# Substitutions in a nanobody designed against a Clostridium DUF2577 protein

The target is a DUF2577 domain-containing protein from Clostridium.

Target sequence: MSKLNELIKREALSAVANSKPVNVLYGEVIQINPLIIRINQQKDYSEEFLVLTRNVTDYDVYIKKDNGEKEKHTIYNSLEKGEIVILLRVQGGQEFIVWDRRG

Starting nanobody, numbered sequentially rather than by an antibody scheme: QVQLQESGGGSVQAGGSLKLSCAASGRTFGLPTMGWFRQAPGQDREFVATIILTGSTNYADSVKGRFTISRDNAKNTGYLQMNSLKPEDTAVYYCAATRILFTEREEDFAYWGQGTQVTVSS

Structure prediction before any mutation:
Amino acid sequence: MSKLNELIKREALSAVANSKPVNVLYGEVIQINPLIIRINQQKDYSEEFLVLTRNVTDYDVYIKKDNGEKEKHTIYNSLEKGEIVILLRVQGGQEFIVWDRRG
Amino acid sequence: QVQLQESGGGSVQAGGSLKLSCAASGRTFGLPTMGWFRQAPGQDREFVATIILTGSTNYADSVKGRFTISRDNAKNTGYLQMNSLKPEDTAVYYCAATRILFTEREEDFAYWGQGTQVTVSS
Repeated sequence: MSKLNELIKREALSAVANSKPVNVLYGEVIQINPLIIRINQQKDYSEEFLVLTRNVTDYDVYIKKDNGEKEKHTIYNSLEKGEIVILLRVQGGQEFIVWDRRG
Repeated sequence: QVQLQESGGGSVQAGGSLKLSCAASGRTFGLPTMGWFRQAPGQDREFVATIILTGSTNYADSVKGRFTISRDNAKNTGYLQMNSLKPEDTAVYYCAATRILFTEREEDFAYWGQGTQVTVSS
């Protein structure tokens, strides 16, 4: 009975670990072009594992002037080396959403 | 590395319809944004439509109401249904993808297909 109980516990723990649950994590931008983010001070992820939001990218806005014309302005919000970011680990994989800066 | 392959282009009469497909392969691990751009002869490439993983879409004003972008995430494939086609829709259509959510900027798209010709006769 105790050996069976240990086997059941081991298989249950393995099943949970294999699901790769969603977590909130912090990372450091260690390189740009290509983007590399270090998680837990030990593991580096390159950009194919990273999904970026508008909070961490450049984007255009159009501002309507008094004469009715729209003027394009670029908000430069891209990541810089050394910044700390909030990461969401996507369930089931090694993909991370780079949500925003921690500040 | 992500590779994109368009299909479904061709010639059609004005008022007709075409459906373009874009198959993604390689390290496609949940491509967040797929989109379509087009380039008419002698013109700059222009934004047509985007769709993100969750199904949210965005369209250029010139195609709203006529074109519908969709995707099948299980197949890593995007689609562009083009209805009520006009001669001014004649262009090479490019599939594109990026890991940036919510963008229409051509420079934000890292992955591009080779293009497929769409020709609309009057």

All structures and binding outcomes described here are computed predictions, and none comes from an experiment.

## CDR3 along the target's E47 to D60 segment

Trial 1 makes the substitution R99Y in the binder's CDR3, and the variant is a poorer predicted binder than the starting design. R99 lies against target E48, hydrogen bonds to its backbone and forms a salt bridge with target E95, while its own backbone pairs with that of target L52. With tyrosine, the binder cannot be placed reliably. A neutral, rigid ring probably suits this acidic patch less well than a flexible, positively charged chain.

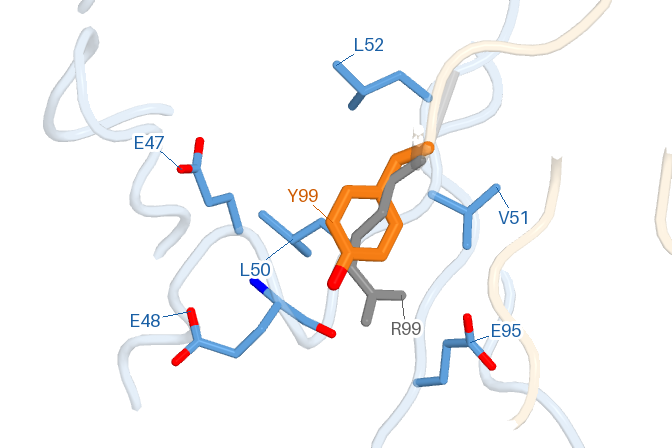
R99Y laid onto the earlier pose near target E47, E48, L52 and E95, with the old side chain in gray, the new one in orange and target residues in blue. Only one of the repeated predictions is pictured each time, with dashes for its possible hydrogen bonds; a bond that most other predictions lack is treated as absent in the text.

Trial 2 combines T98A and F102Y in CDR3, and the modelled interaction gets stronger. Neither threonine nor alanine at position 98 keeps a steady target contact. F102 only grazes target R54, whereas Y102 packs against it, as aromatic rings often do with arginine. The pose also shifts, and binder R27 gains contact with target F49. The gain cannot be assigned to either substitution alone, and both enter the running best.

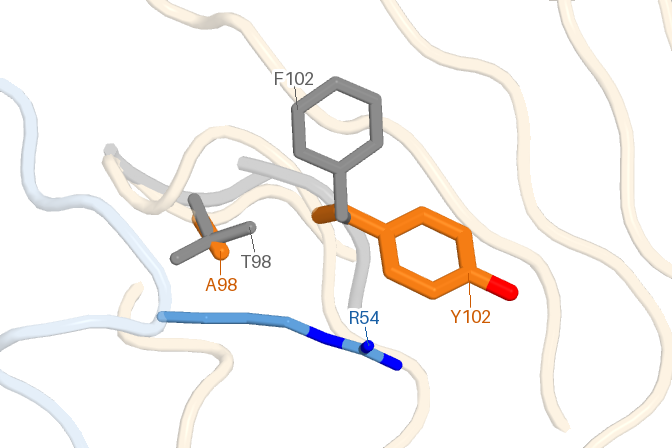
F102Y and T98A, shown with target R54.

In trial 3, R99V ranks far worse than the running best. The arginine rests on target E48 and hydrogen bonds to its backbone, while the valine variant has no dependable pose. Valine is short and has no side-chain hydrogen bond donor. Together with R99Y, this suggests that the site favors arginine's combination of reach and charge.

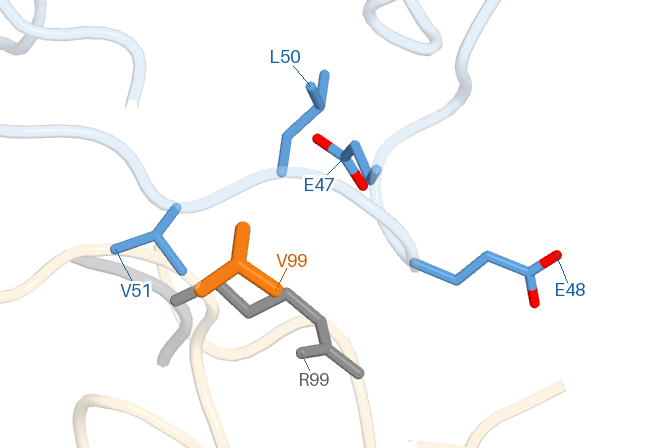
R99V beside target E47, E48, L50 and V51.

Trial 4 introduces T103S in CDR3 and gives a predicted loss. T103 has no persistent contact with the target, yet removing its methyl group leaves the binder's placement uncertain. The contacts do not explain this result, although the branched threonine may help to shape the loop.

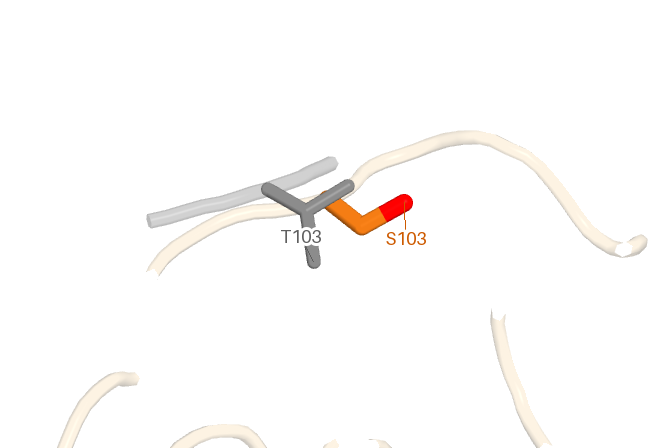
T103S, with no target residue near enough to be drawn.

Trial 5, I100L in CDR3, is predicted to destabilize the complex greatly. I100 sits against target L52 and T57, and no convincing arrangement emerges with leucine. The two side chains share their size and nonpolar character but branch at different carbons, so the preference probably concerns shape, either in the fit to the target or in the backbone conformation each favors.

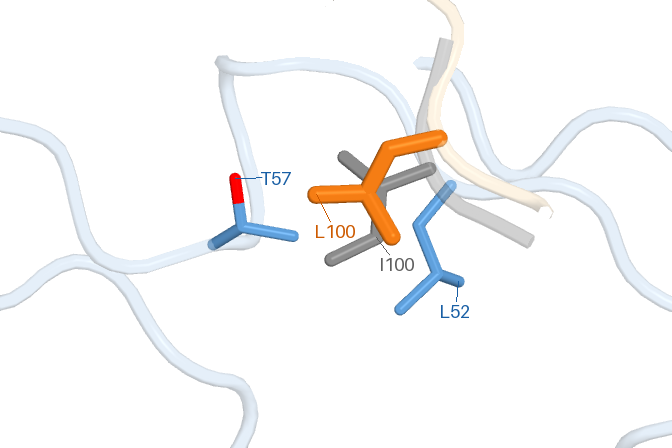
I100L next to target L52 and T57.

Trial 6 pairs I100Y with R105S, also in CDR3, and produces a much poorer predicted binder. Tyrosine puts a bulky ring where isoleucine meets target L52 and T57. Serine replaces an arginine that runs along target D58, Y59 and D60 and forms a salt bridge with D60. The variant has no well-defined pose, and either substitution could be responsible.

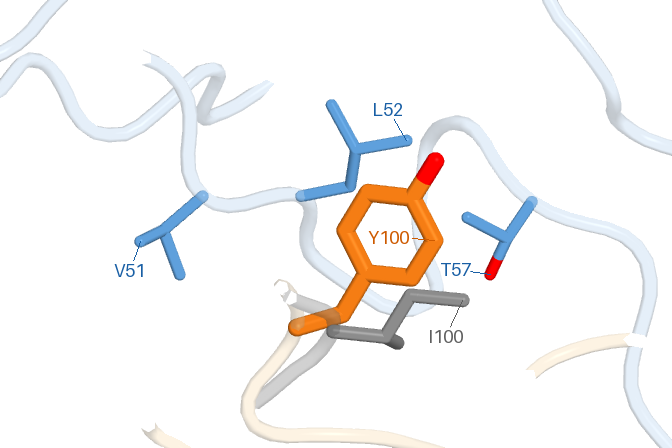
I100Y laid onto the earlier pose, with target V51, L52 and T57.

## CDR1 and the CDR3 contacts around target R54 and D58

In trial 7, F29Y in CDR1 and Y102D in CDR3 together make the modelled interaction weaker. In the running best, F29 touches target E95 and Y102 lies against target R54, but the variant is placed too uncertainly for its contacts to be read. Aspartate could in principle pair with R54, though it gives up the ring's broad surface. This trial does not separate the two effects.

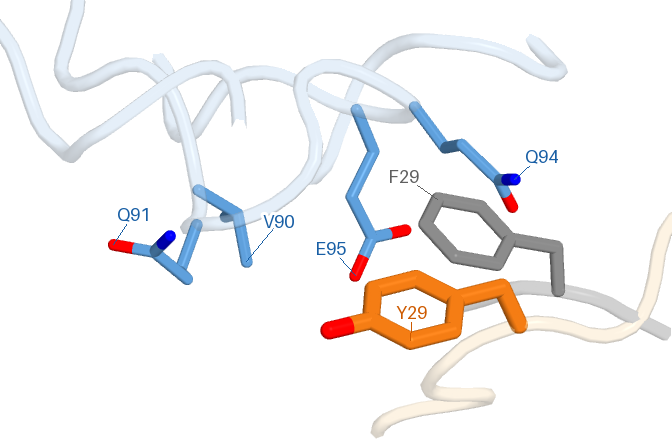
F29Y among target V90, Q91, Q94 and E95.

Trial 8 makes the CDR1 substitution R27F, which ranks about the same and is not carried forward. R27 contacts target E48 and F49, whereas F27 finds no steady partner and the pose shifts. Since these contacts are lost without evident cost, position 27 appears to contribute little.

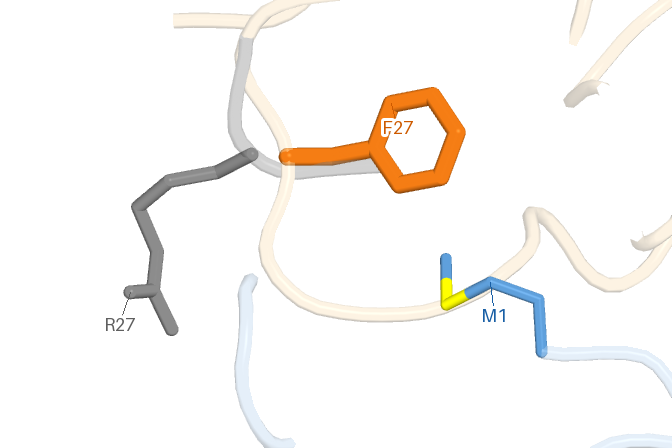
R27F near target M1, with the old binder laid onto the new pose.

Trial 9 joins R105A and D108E in CDR3, and the result is a large predicted loss. Alanine can reproduce neither the arginine's packing along target D58 to D60 nor its salt bridge. D108 only brushes target D58, and glutamate keeps a negative charge near that acidic residue on a longer chain. No reliable pose remains, and the share of each substitution is unknown.

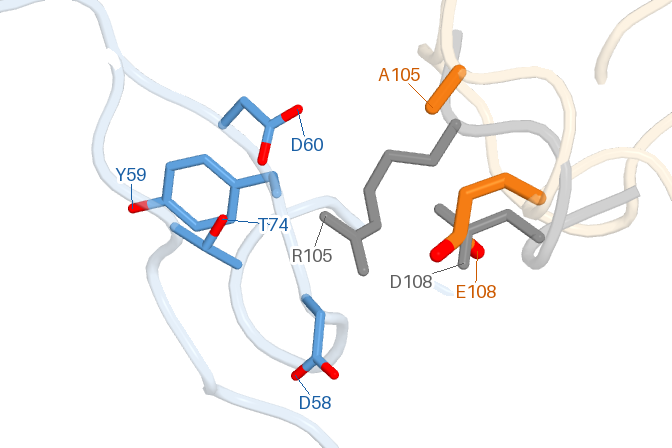
R105A and D108E with target D58, Y59, D60 and T74.

Trial 10 tests R105N alone, and the modelled interaction gets much weaker. The arginine's contacts with target D58, Y59 and D60 give way to an unresolved placement. Asparagine is polar, but it is also short and neutral, which suggests that this site needs length and positive charge. Loss of R105 could therefore be enough to account for trials 6 and 9.

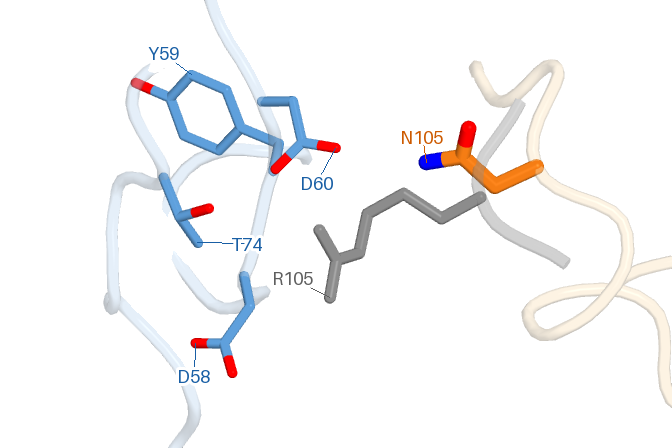
R105N beside target D58, Y59, D60 and T74.

With F29H, trial 11 yields a poorer predicted binder. Phenylalanine rests against target E95, while the histidine variant does not settle into a trustworthy pose. Histidine is still aromatic, but its ring is smaller and more polar, so the position may depend on a larger nonpolar face.

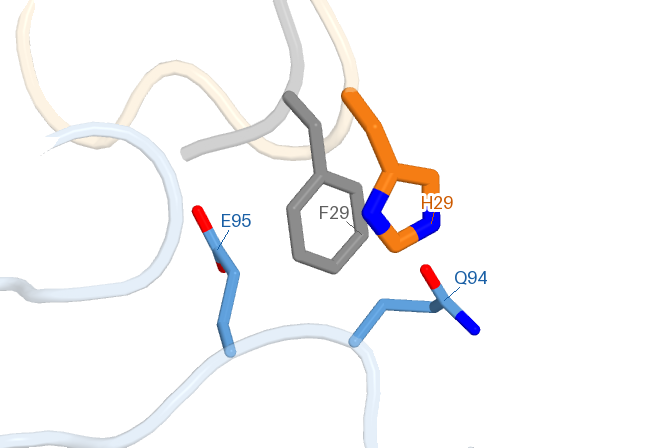
F29H near target Q94 and E95.

Trial 12 introduces D108N, which is predicted to stabilize the complex. Where aspartate scarcely reaches target D58, asparagine hydrogen bonds to its backbone, and binder R105 gains a hydrogen bond to target T74. The amide keeps nearly the same size, adds a donor and removes a negative charge beside an acidic stretch, a plausible basis for the gain. D108N joins T98A and F102Y in the running best.

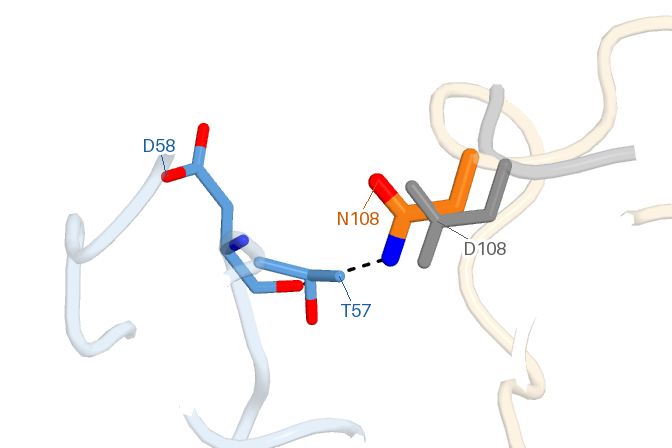
D108N with target T57 and D58.

## The end of CDR3 and the surface around target V51 and E95

In trial 13, Y111T at the end of CDR3 leaves predicted binding essentially unchanged. Neither residue makes lasting contact with the target, which is consistent with tolerance of a much smaller side chain. The running best keeps Y111.

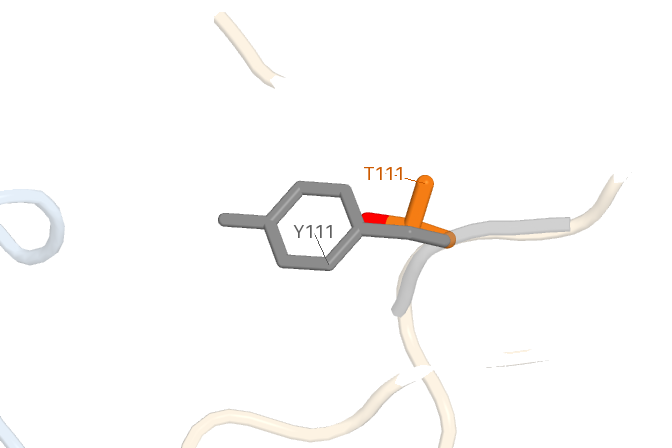
Y111T with the old binder laid onto the new pose and no target residue close enough to be drawn.

Trial 14, L101M in CDR3, ranks level with the running best and is not retained. Leucine packs against target V51, while methionine lies against target T53 and I97 instead. Both keep the backbone hydrogen bond to target L52. The flexible methionine seems to trade one packing arrangement for a comparable one without disturbing the main-chain pairing.

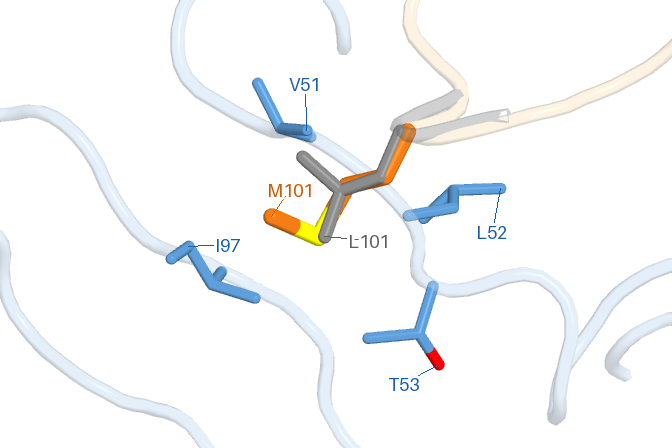
L101M among target V51, L52, T53 and I97.

Trial 15 combines R27H and F29Y in CDR1, and the modelled interaction is about as strong as before. H27 still touches target E48 but lacks the salt bridge that R27 makes in the current running best. Y29 keeps the contact with target E95 and adds packing and a hydrogen bond to target Q94. The changes may offset each other, or each may be neutral, and neither is kept. The apparent tolerance of tyrosine points toward Y102D as the liability in trial 7, although the backgrounds differ.

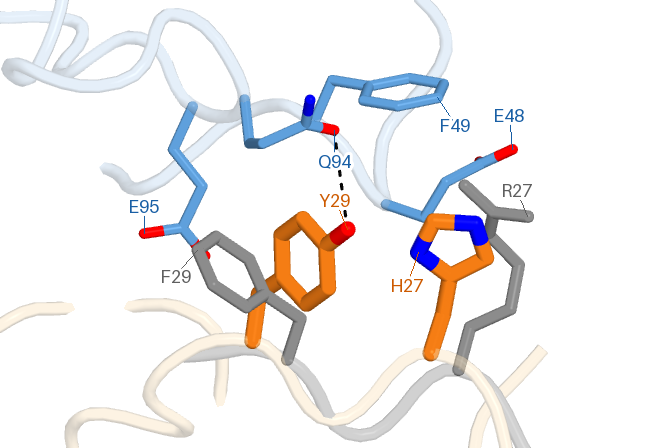
F29Y and R27H with target E48, F49, Q94 and E95.

Trial 16 makes the CDR1 substitution P32G and gives a large predicted gain. Proline sits against target V51, whereas glycine has no steady target contact. Elsewhere, binder Y102 regains its packing against target R54, which is absent in the preceding running best. These contacts do not readily explain so large an effect. Removing proline's ring and backbone constraint may let the loops settle more closely onto the target. P32G is carried into the running best.

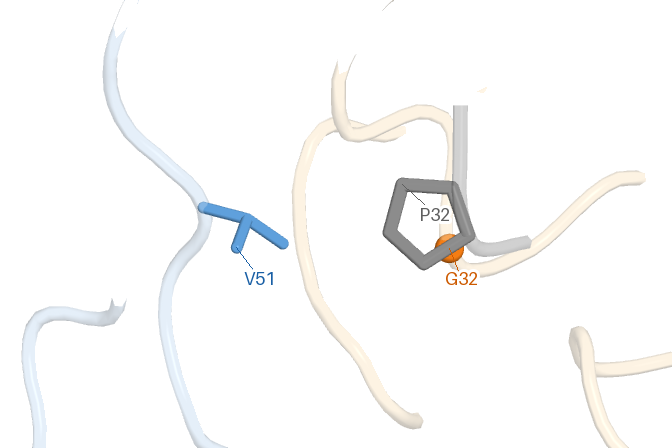
P32G next to target V51.

In trial 17, R99W and L101F in CDR3 are predicted to destabilize the complex severely. In the running best, R99 lies along target E47 and E48, L101 meets target V51, and both form backbone hydrogen bonds with target L52. With the aromatic replacements, no credible pose is found. Their bulk may obstruct the backbone pairing, but the earlier losses at position 99 mean that L101F need not be at fault.

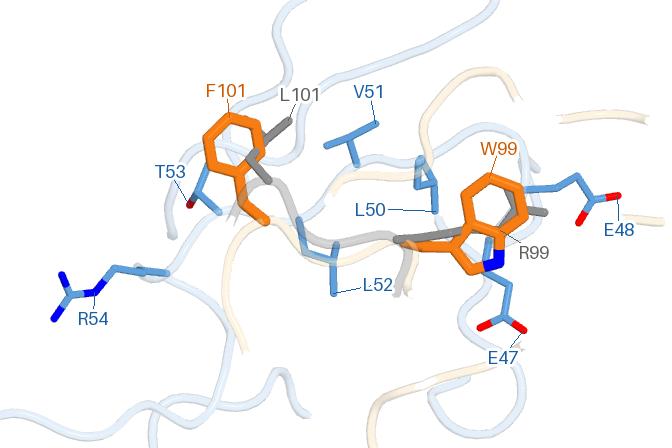
R99W and L101F with target E47, E48 and L50 to R54.

Trial 18 introduces F29R, and the variant ranks worse. In the design carrying G32, F29 contacts target F49, L50 and V51 as well as E95. Arginine forms a salt bridge with E95 but gives up that packing, and binder R105 also stops packing against target Y59 and D60. As with F29H, a more polar side chain appears to be a poor exchange for the phenyl ring, even when it finds a charged partner.

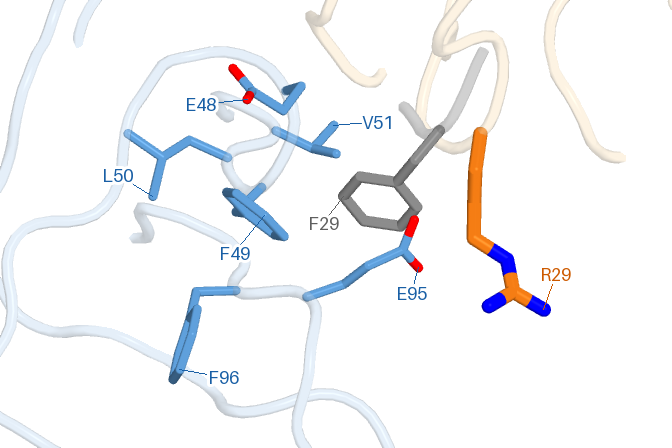
F29R among target E48, F49, L50, V51, E95 and F96.

## The interface as a whole

The best design overall is that of trial 16, which carries P32G, T98A, F102Y and D108N. It is a far better predicted binder than the starting nanobody, and its interface is modelled with confidence.

Final sequence: QVQLQESGGGSVQAGGSLKLSCAASGRTFGLGTMGWFRQAPGQDREFVATIILTGSTNYADSVKGRFTISRDNAKNTGYLQMNSLKPEDTAVYYCAAARILYTEREENFAYWGQGTQVTVSS

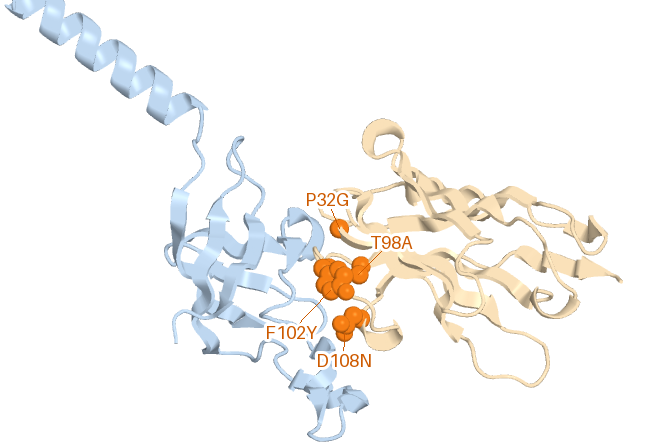
The whole final complex, with the target in pale blue, the binder in pale orange and the side chains that differ from the start as orange spheres.

The predictions favor a binder whose CDR3 pairs its backbone with target L52 through positions 99 and 101 and places an arginine against the acidic patch on either side. Binder R99 covers target E47 and E48, while binder R105 spans target D58 to D60 and reaches T74. Between them, position 100 favors isoleucine against target L52 and T57, and position 101 accepts either leucine or methionine. Tyrosine at 102 appears to suit target R54, although it is never tested alone. At 108, a neutral amide that can bond to the backbone of target D58 is preferred to aspartate.

In CDR1, the predictions favor glycine over proline at 32 and phenylalanine at 29, facing target F49 to V51 and E95. Tyrosine at 29 appears tolerable in an earlier background, and binder positions 27 and 111 are permissive for the residues tried. The changes to avoid, by these predictions, are replacing R99 or R105, altering the branching at 100, putting histidine or arginine at 29, and trimming T103 to serine, even though that threonine makes no steady contact with the target.